# Fitting a minibinder to a Nudix hydrolase domain

The target was a Nudix hydrolase domain-containing protein from Oscillospiraceae. Its binding site combined tyrosine-bearing loops, strand residues and a glutamate-rich helix.

Target sequence: MSNRFYAVCGILEIGGKILFVRHTYGPAKERILIPGGYVKENELPTDAIRRELFEETGVSAEADSVFAVQFRTQQWIIVFKLKYISGDPKSDGYENSEVLLLTPDEAVKRGDITNMSRAILNAYINDRDNTLNKGAYRSISLKNEIFEIFGI

The starting design was a 93-residue minibinder that met this site with three helices.

Starting sequence: MTRDEVIDRIARFLDRYMGAKTRKFQMDALFYYADGGKVDADFIEDLKRPLAGKPRDGSVSLEARYELRDIVIAFVSGSASDEEIARRLRALG

Here is the predicted structure of the unmutated complex.
Amino acid sequence: MSNRFYAVCGILEIGGKILFVRHTYGPAKERILIPGGYVKENELPTDAIRRELFEETGVSAEADSVFAVQFRTQQWIIVFKLKYISGDPKSDGYENSEVLLLTPDEAVKRGDITNMSRAILNAYINDRDNTLNKGAYRSISLKNEIFEIFGI
Amino acid sequence: MTRDEVIDRIARFLDRYMGAKTRKFQMDALFYYADGGKVDADFIEDLKRPLAGKPRDGSVSLEARYELRDIVIAFVSGSASDEEIARRLRALG
Repeated sequence: MSNRFYAVCGILEIGGKILFVRHTYGPAKERILIPGGYVKENELPTDAIRRELFEETGVSAEADSVFAVQFRTQQWIIVFKLKYISGDPKSDGYENSEVLLLTPDEAVKRGDITNMSRAILNAYINDRDNTLNKGAYRSISLKNEIFEIFGI
Repeated sequence: MTRDEVIDRIARFLDRYMGAKTRKFQMDALFYYADGGKVDADFIEDLKRPLAGKPRDGSVSLEARYELRDIVIAFVSGSASDEEIARRLRALG
């Protein structure tokens, strides 16, 4: 049985502040959360979070480690720790109305943050380097495939 | 077709038929509903927004894309049975 859906989101620190978006729809409407979305068919999760972040905020970043994973029977979510590359954060005007940069201490205390983002932020404050880092292992048998591994 | 199979098939159609922004809206509603959440009237209204972006499958007609949107709305609102949803999905392909 295949897992039906892969979702990704990312913790992106810029100048000591974490990037959030304010949703315009759904159960998180008017709440803030770390940016993210769904992995497309034939798309690596790292490409998905890079694409989603840029679409939502105009920011380019690198996904260099896995911070957390959530497993449900219907959906798996990978939480990446991201490294800023370029771009000035700007709302997409569609799925989000606002892009915010908040210190971790400010963010975790907000009444309008989503429960999952608060939990992620609490863990980040406790130990931001407890991650599976992007590894250098390359499989000879998979040399022609796009391949990424974390933690080894 | 089981309910889980219906959900999976809707998600596969969304990946092919919808642009990024519309796909995300529809996927959020689908999975919220699948998790036992109530898709309220406000969220239903957001799902009725005009389609945005280009589909991954460029051969898909605009009519088929709007039918898929309507299938998602009918499913997450509970206004159609799982059997009726499955029938409409088979008609899409």

All structures and binding outcomes here came from computation, and none was measured. Each round mutated the best design so far, called the template.

## The central helix and its flanks

Round 1 combined D8Y, K21I and K24W. Binder D8 had rested on target R4, and K21 on target Y94, while K24 formed salt bridges with target E52, E56 and E95. The predicted interface was far worse than the template's. No reliable pose emerged, plausibly because tryptophan put a bulky, neutral ring where clustered glutamates favored a positive charge.

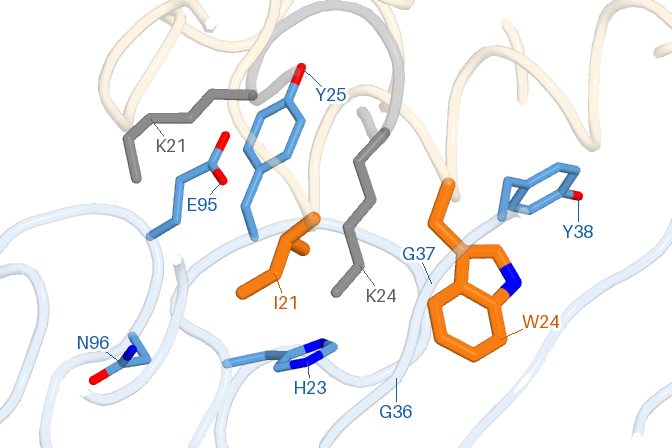
K24W and K21I near target Y25, Y38 and E95, with old side chains gray, new ones orange and target residues blue. These views use one predicted model apiece and draw its polar contacts as dashes; only those that persist from model to model count as bonds in the text.

Round 2 tried I7Y, F31L and F43N. Binder I7 had grazed target F5, F31 lay against target F5 and Y38, and F43 covered target Y25, G26 and P27. With these mutations, predicted binding was far weaker. The binder could not be placed with confidence, perhaps because two aromatic contacts were disturbed together.

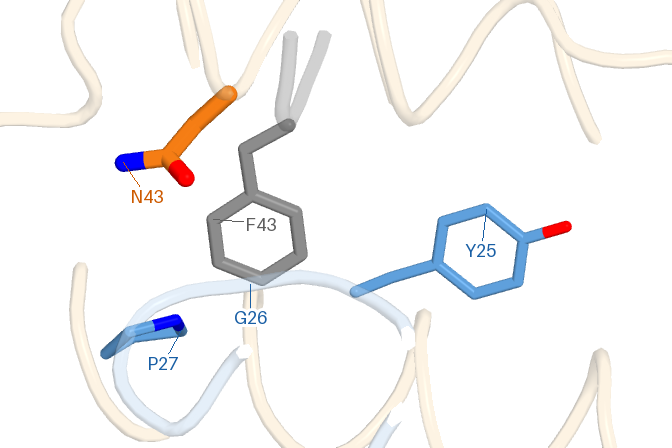
F43N beside target Y25, G26 and P27.

Round 3 changed the same I7 and F43 through I7Q and F43L, and added D15R. Binder D15 had hydrogen-bonded to the backbone of target E41, despite their like charges. The modelled variant seemed a far weaker binder. Arginine might have been expected to suit that glutamate, but without a dependable pose the cause remained unclear.

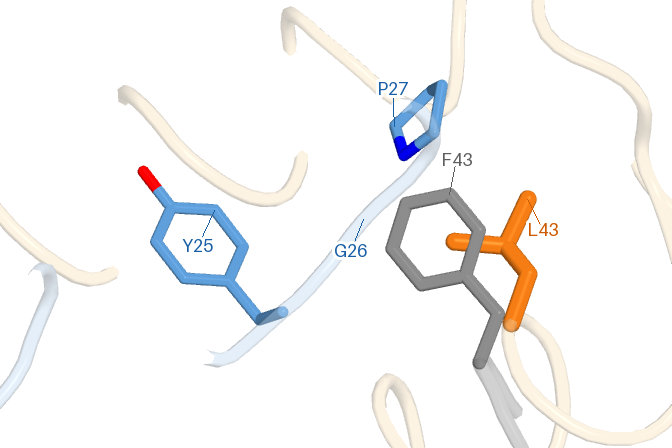
F43L with target Y25, G26 and P27.

Round 4 paired M27G with D42L. Binder M27 had leaned on target Y38, and D42 formed a salt bridge with target K29. Against the template, the prediction was far worse, with no convincing pose. Glycine may have cost both packing and helix stability, while leucine could not pair with a charge. The starting design remained the template.

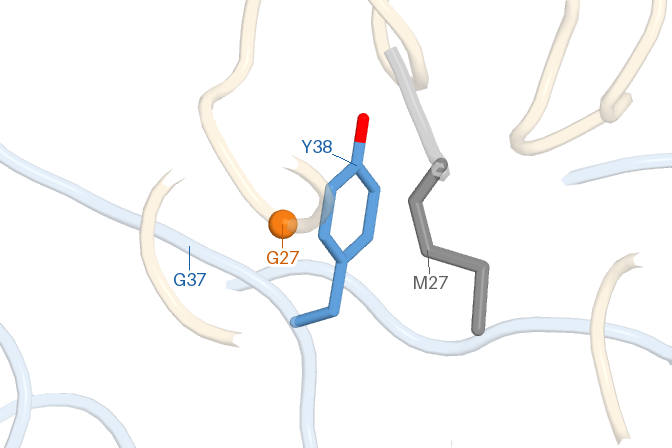
M27G near target G37 and Y38, with the variant laid onto the earlier design's pose.

## The tyrosine loops and the charged rim

Round 5 introduced F25L and F43I. Binder F25 had touched target Y25 and E95, while F43 spanned the target's Y25 to P27. The predicted interface was about as good as the template's, which was kept. Leucine retained target Y25 and isoleucine target G26. Gains elsewhere, including a hydrogen bond from binder D46 to the target's G26 backbone, may have offset the reduced packing.

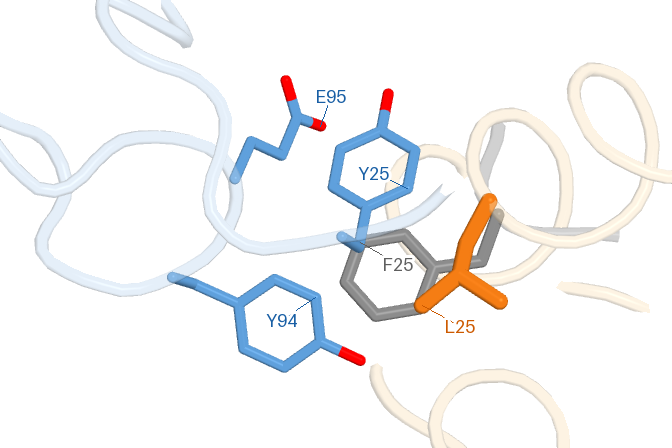
F25L among target Y25, Y94 and E95.

Round 6 made I7V, K21R and A52S. Binder I7 had brushed target F5, while K21 rested on target Y94 and A52 just reached it. Predicted binding stayed about the same, and the template stood. Arginine kept the tyrosine contact, valine grazed target Q74, and serine found no lasting partner, suggesting that these modest swaps disturbed little.

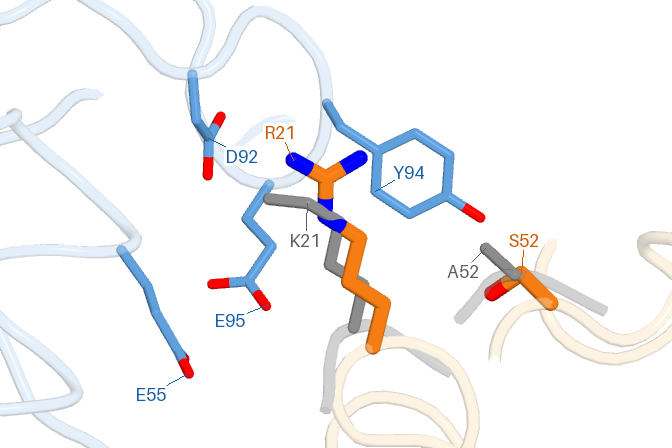
K21R and A52S near target E55, D92, Y94 and E95.

Round 7 brought A20D, F25I and A52E. Binder A20 and A52 had only skimmed target E55 and Y94, respectively, and F25 lay on target Y25 and E95. Modelled in complex, this variant seemed a far stronger binder and became the template.

The new D20 formed salt bridges with target K40 and R51, which probably outweighed its closeness to the like-charged target E55. Binder I25 spanned target Y25 and Y94, and binder E52 also settled against Y94. Both charge pairing and tyrosine packing could have contributed, but no mutation was tested alone.

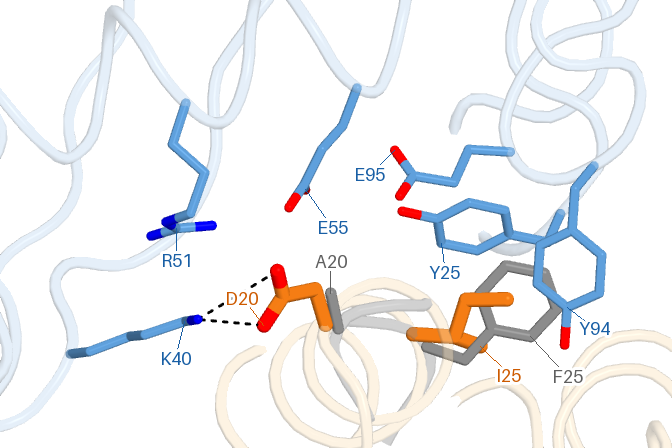
F25I and A20D with target Y25, K40, R51, E55 and Y94.

Round 8 tested A34Y, F43A and E52P. Binder A34 had grazed target Q74, F43 covered the target's Y25 to P27, and binder E52 touched target Y94. The prediction came out worse than the new template's. Tyrosine gained packing on target F5 and a hydrogen bond to target Q74, and proline kept Y94, but alanine lost hold of the target. Uncovering that loop was a plausible cost, since isoleucine in round 5 had still reached it.

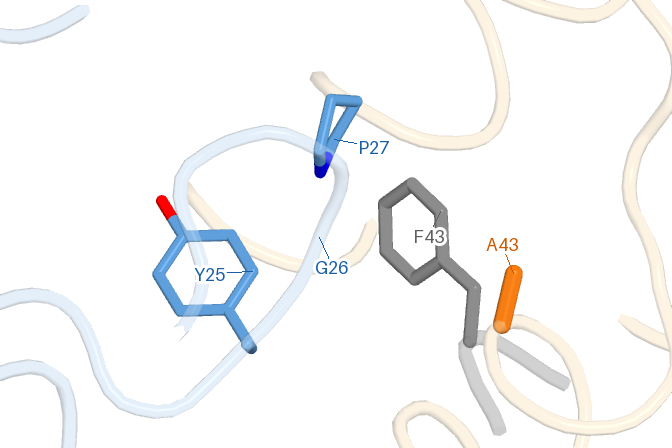
F43A opposite target Y25, G26 and P27.

Round 9 combined D20W, I25V and D35W. Binder D20 had paired with target K40 and R51, D35 with target R72, and I25 touched target Y25 and Y94. The predicted interface was far worse. W20 lay on target E55 and D92, W35 on target R72, Q74 and Q75, and valine kept only target Y25. The added bulk apparently could not replace the lost salt bridges and tyrosine contact.

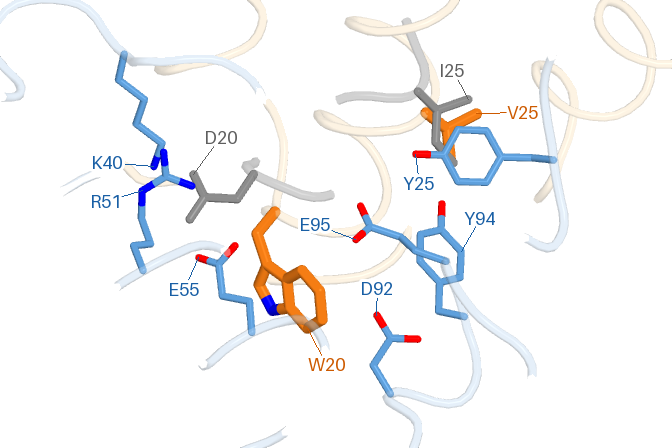
D20W and I25V near target Y25, K40, R51, E55, D92 and Y94.

Round 10 tried D15G and K21A. Binder D15 had sat near the like-charged target E41, while K21's contacts now included salt bridges to target D92 and E95. With both mutations, predicted binding was about the same, so the round 7 template stayed. Glycine made no steady contact, and alanine still touched target Y94 and E95. The lysine's charge may have been dispensable, or its loss balanced by reduced repulsion and a new hydrogen bond from binder T22 to target Y94.

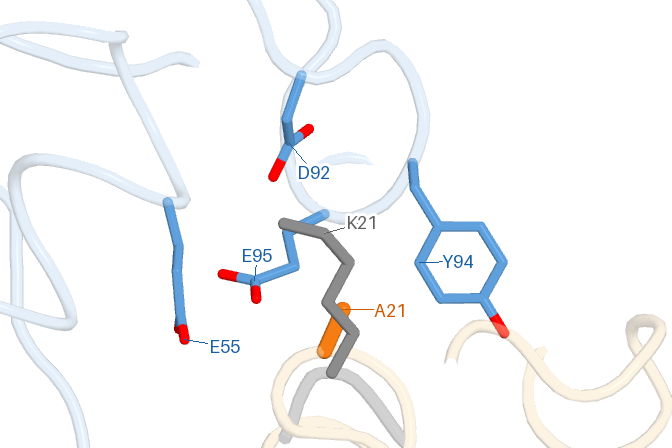
K21A beside target E55, D92, Y94 and E95.

## Around the target's Y25 and Y38

Round 11 paired I25F with D28F. Binder I25 had linked target Y25 and Y94, and D28 hydrogen-bonded to target Y25 and Y38. The modelled variant looked a far weaker binder. F25 touched only target Y25, while F28 lay on target Y25 and P27. A phenylalanine side chain cannot replace a carboxylate's hydrogen bonds, which likely contributed.

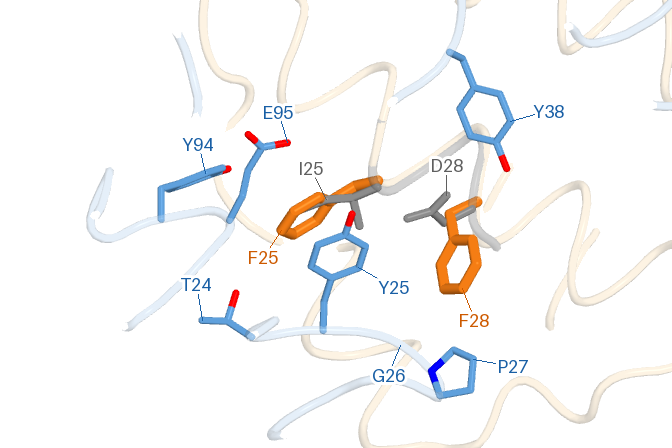
D28F and I25F among target Y25, P27, Y38 and Y94.

Round 12 made D28E and D35S. Binder D28 had bonded to those same two tyrosines, and D35 paired with target R72. Against the template, the prediction was better, and both mutations were carried forward. E28 kept the hydrogen bond to target Y38 and the packing on target Y25, while S35 merely brushed target Q74. Elsewhere, binder M27 reached target F5 and T22 bonded to target Y94. The longer acid may have let the helix settle more favorably, though serine could share the credit.

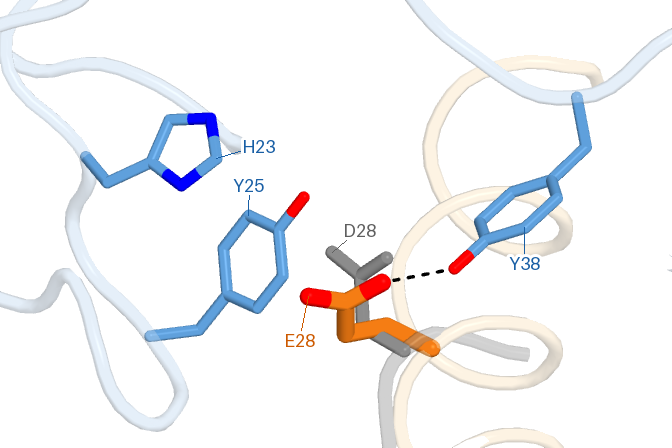
D28E with target H23, Y25 and Y38.

Round 13 introduced I25F and E52F. Both binder residues had touched target Y94, with I25 also on target Y25. The predicted interface was far worse than the updated template's. F52 kept target Y94, but F25 held only target Y25, and hydrogen bonds from binder T22 and D46 disappeared. The two rings may have crowded the tyrosine loops.

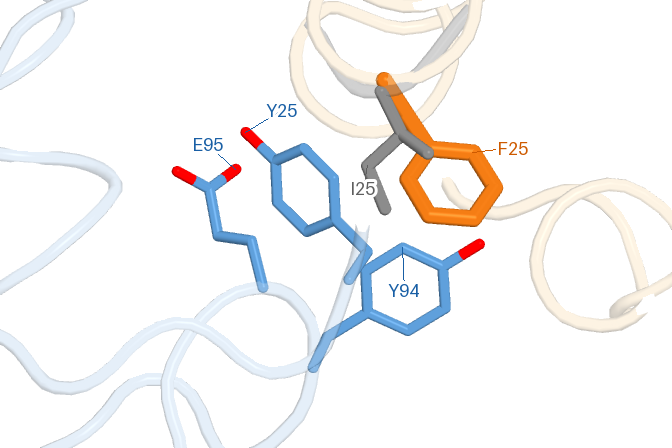
I25F near target Y25, Y94 and E95.

Round 14 combined A11E, R23D and R49L. Binder A11 had rested on target R4. Binder R23 hydrogen-bonded to the backbone of target Y38 and V39, and R49 to that of target T24 and Y94. With these mutations, predicted binding was far weaker, and no trustworthy pose remained. Neither aspartate nor leucine can donate hydrogen bonds as arginine does, so two anchors were probably lost.

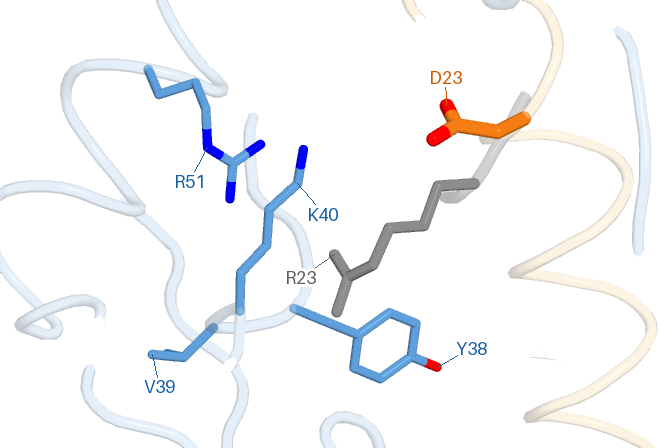
R23D beside target Y38, V39, K40 and R51.

Round 15 tested I25F and E28Y. Binder I25 had spanned target Y25 and Y94, while E28 touched target Y25 and bonded to target Y38. In the model, the variant seemed a far weaker binder. F25 reached target Y25, Y94 and E95 this time, so a missing Y94 contact could not explain the result. Y28 lay on target Y25 and P27 without the Y38 bond, and binder D20 lost its bridge to target R51, both plausible costs.

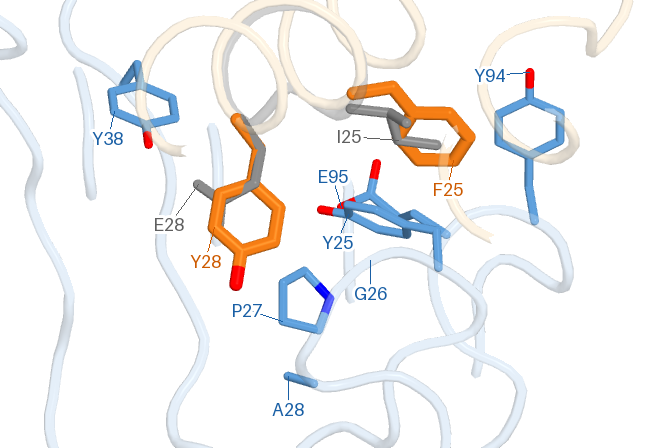
I25F and E28Y among target Y25, P27, Y38, Y94 and E95.

## The whole interface

The best design came from round 12. It carried A20D, F25I, D28E, D35S and A52E, and was predicted to bind far better than the start.

Final sequence: MTRDEVIDRIARFLDRYMGDKTRKIQMEALFYYASGGKVDADFIEDLKRPLEGKPRDGSVSLEARYELRDIVIAFVSGSASDEEIARRLRALG

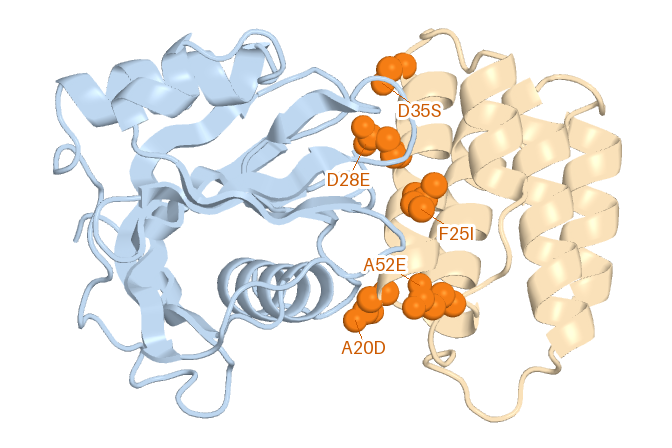
The final complex, with the target pale blue, the binder pale orange and side chains that differ from the start as orange spheres.

The predictions favored a central helix with well-matched polar groups: an acid at binder position 20 for target K40 and R51, lysine at 24 for target E56 and E95, and a carboxylate at 28 for target Y38. Arginines at 23 and 49 held the target's backbone. Around these, the preferred packing came from isoleucine at 25 between target Y25 and Y94, binder M27 and F31 on target F5, and a sizeable hydrophobic residue at 43 over target G26.

Binder positions 15 and 21 tolerated some substitutions, and the salt bridge from 35 appeared dispensable. Because mutations always came in groups, these assignments remain inferences. On that basis, the predictions favored avoiding aromatic replacements at 20, 24 and 28, a return to phenylalanine at 25, very small residues at 27 or 43, and loss of the two backbone-binding arginines.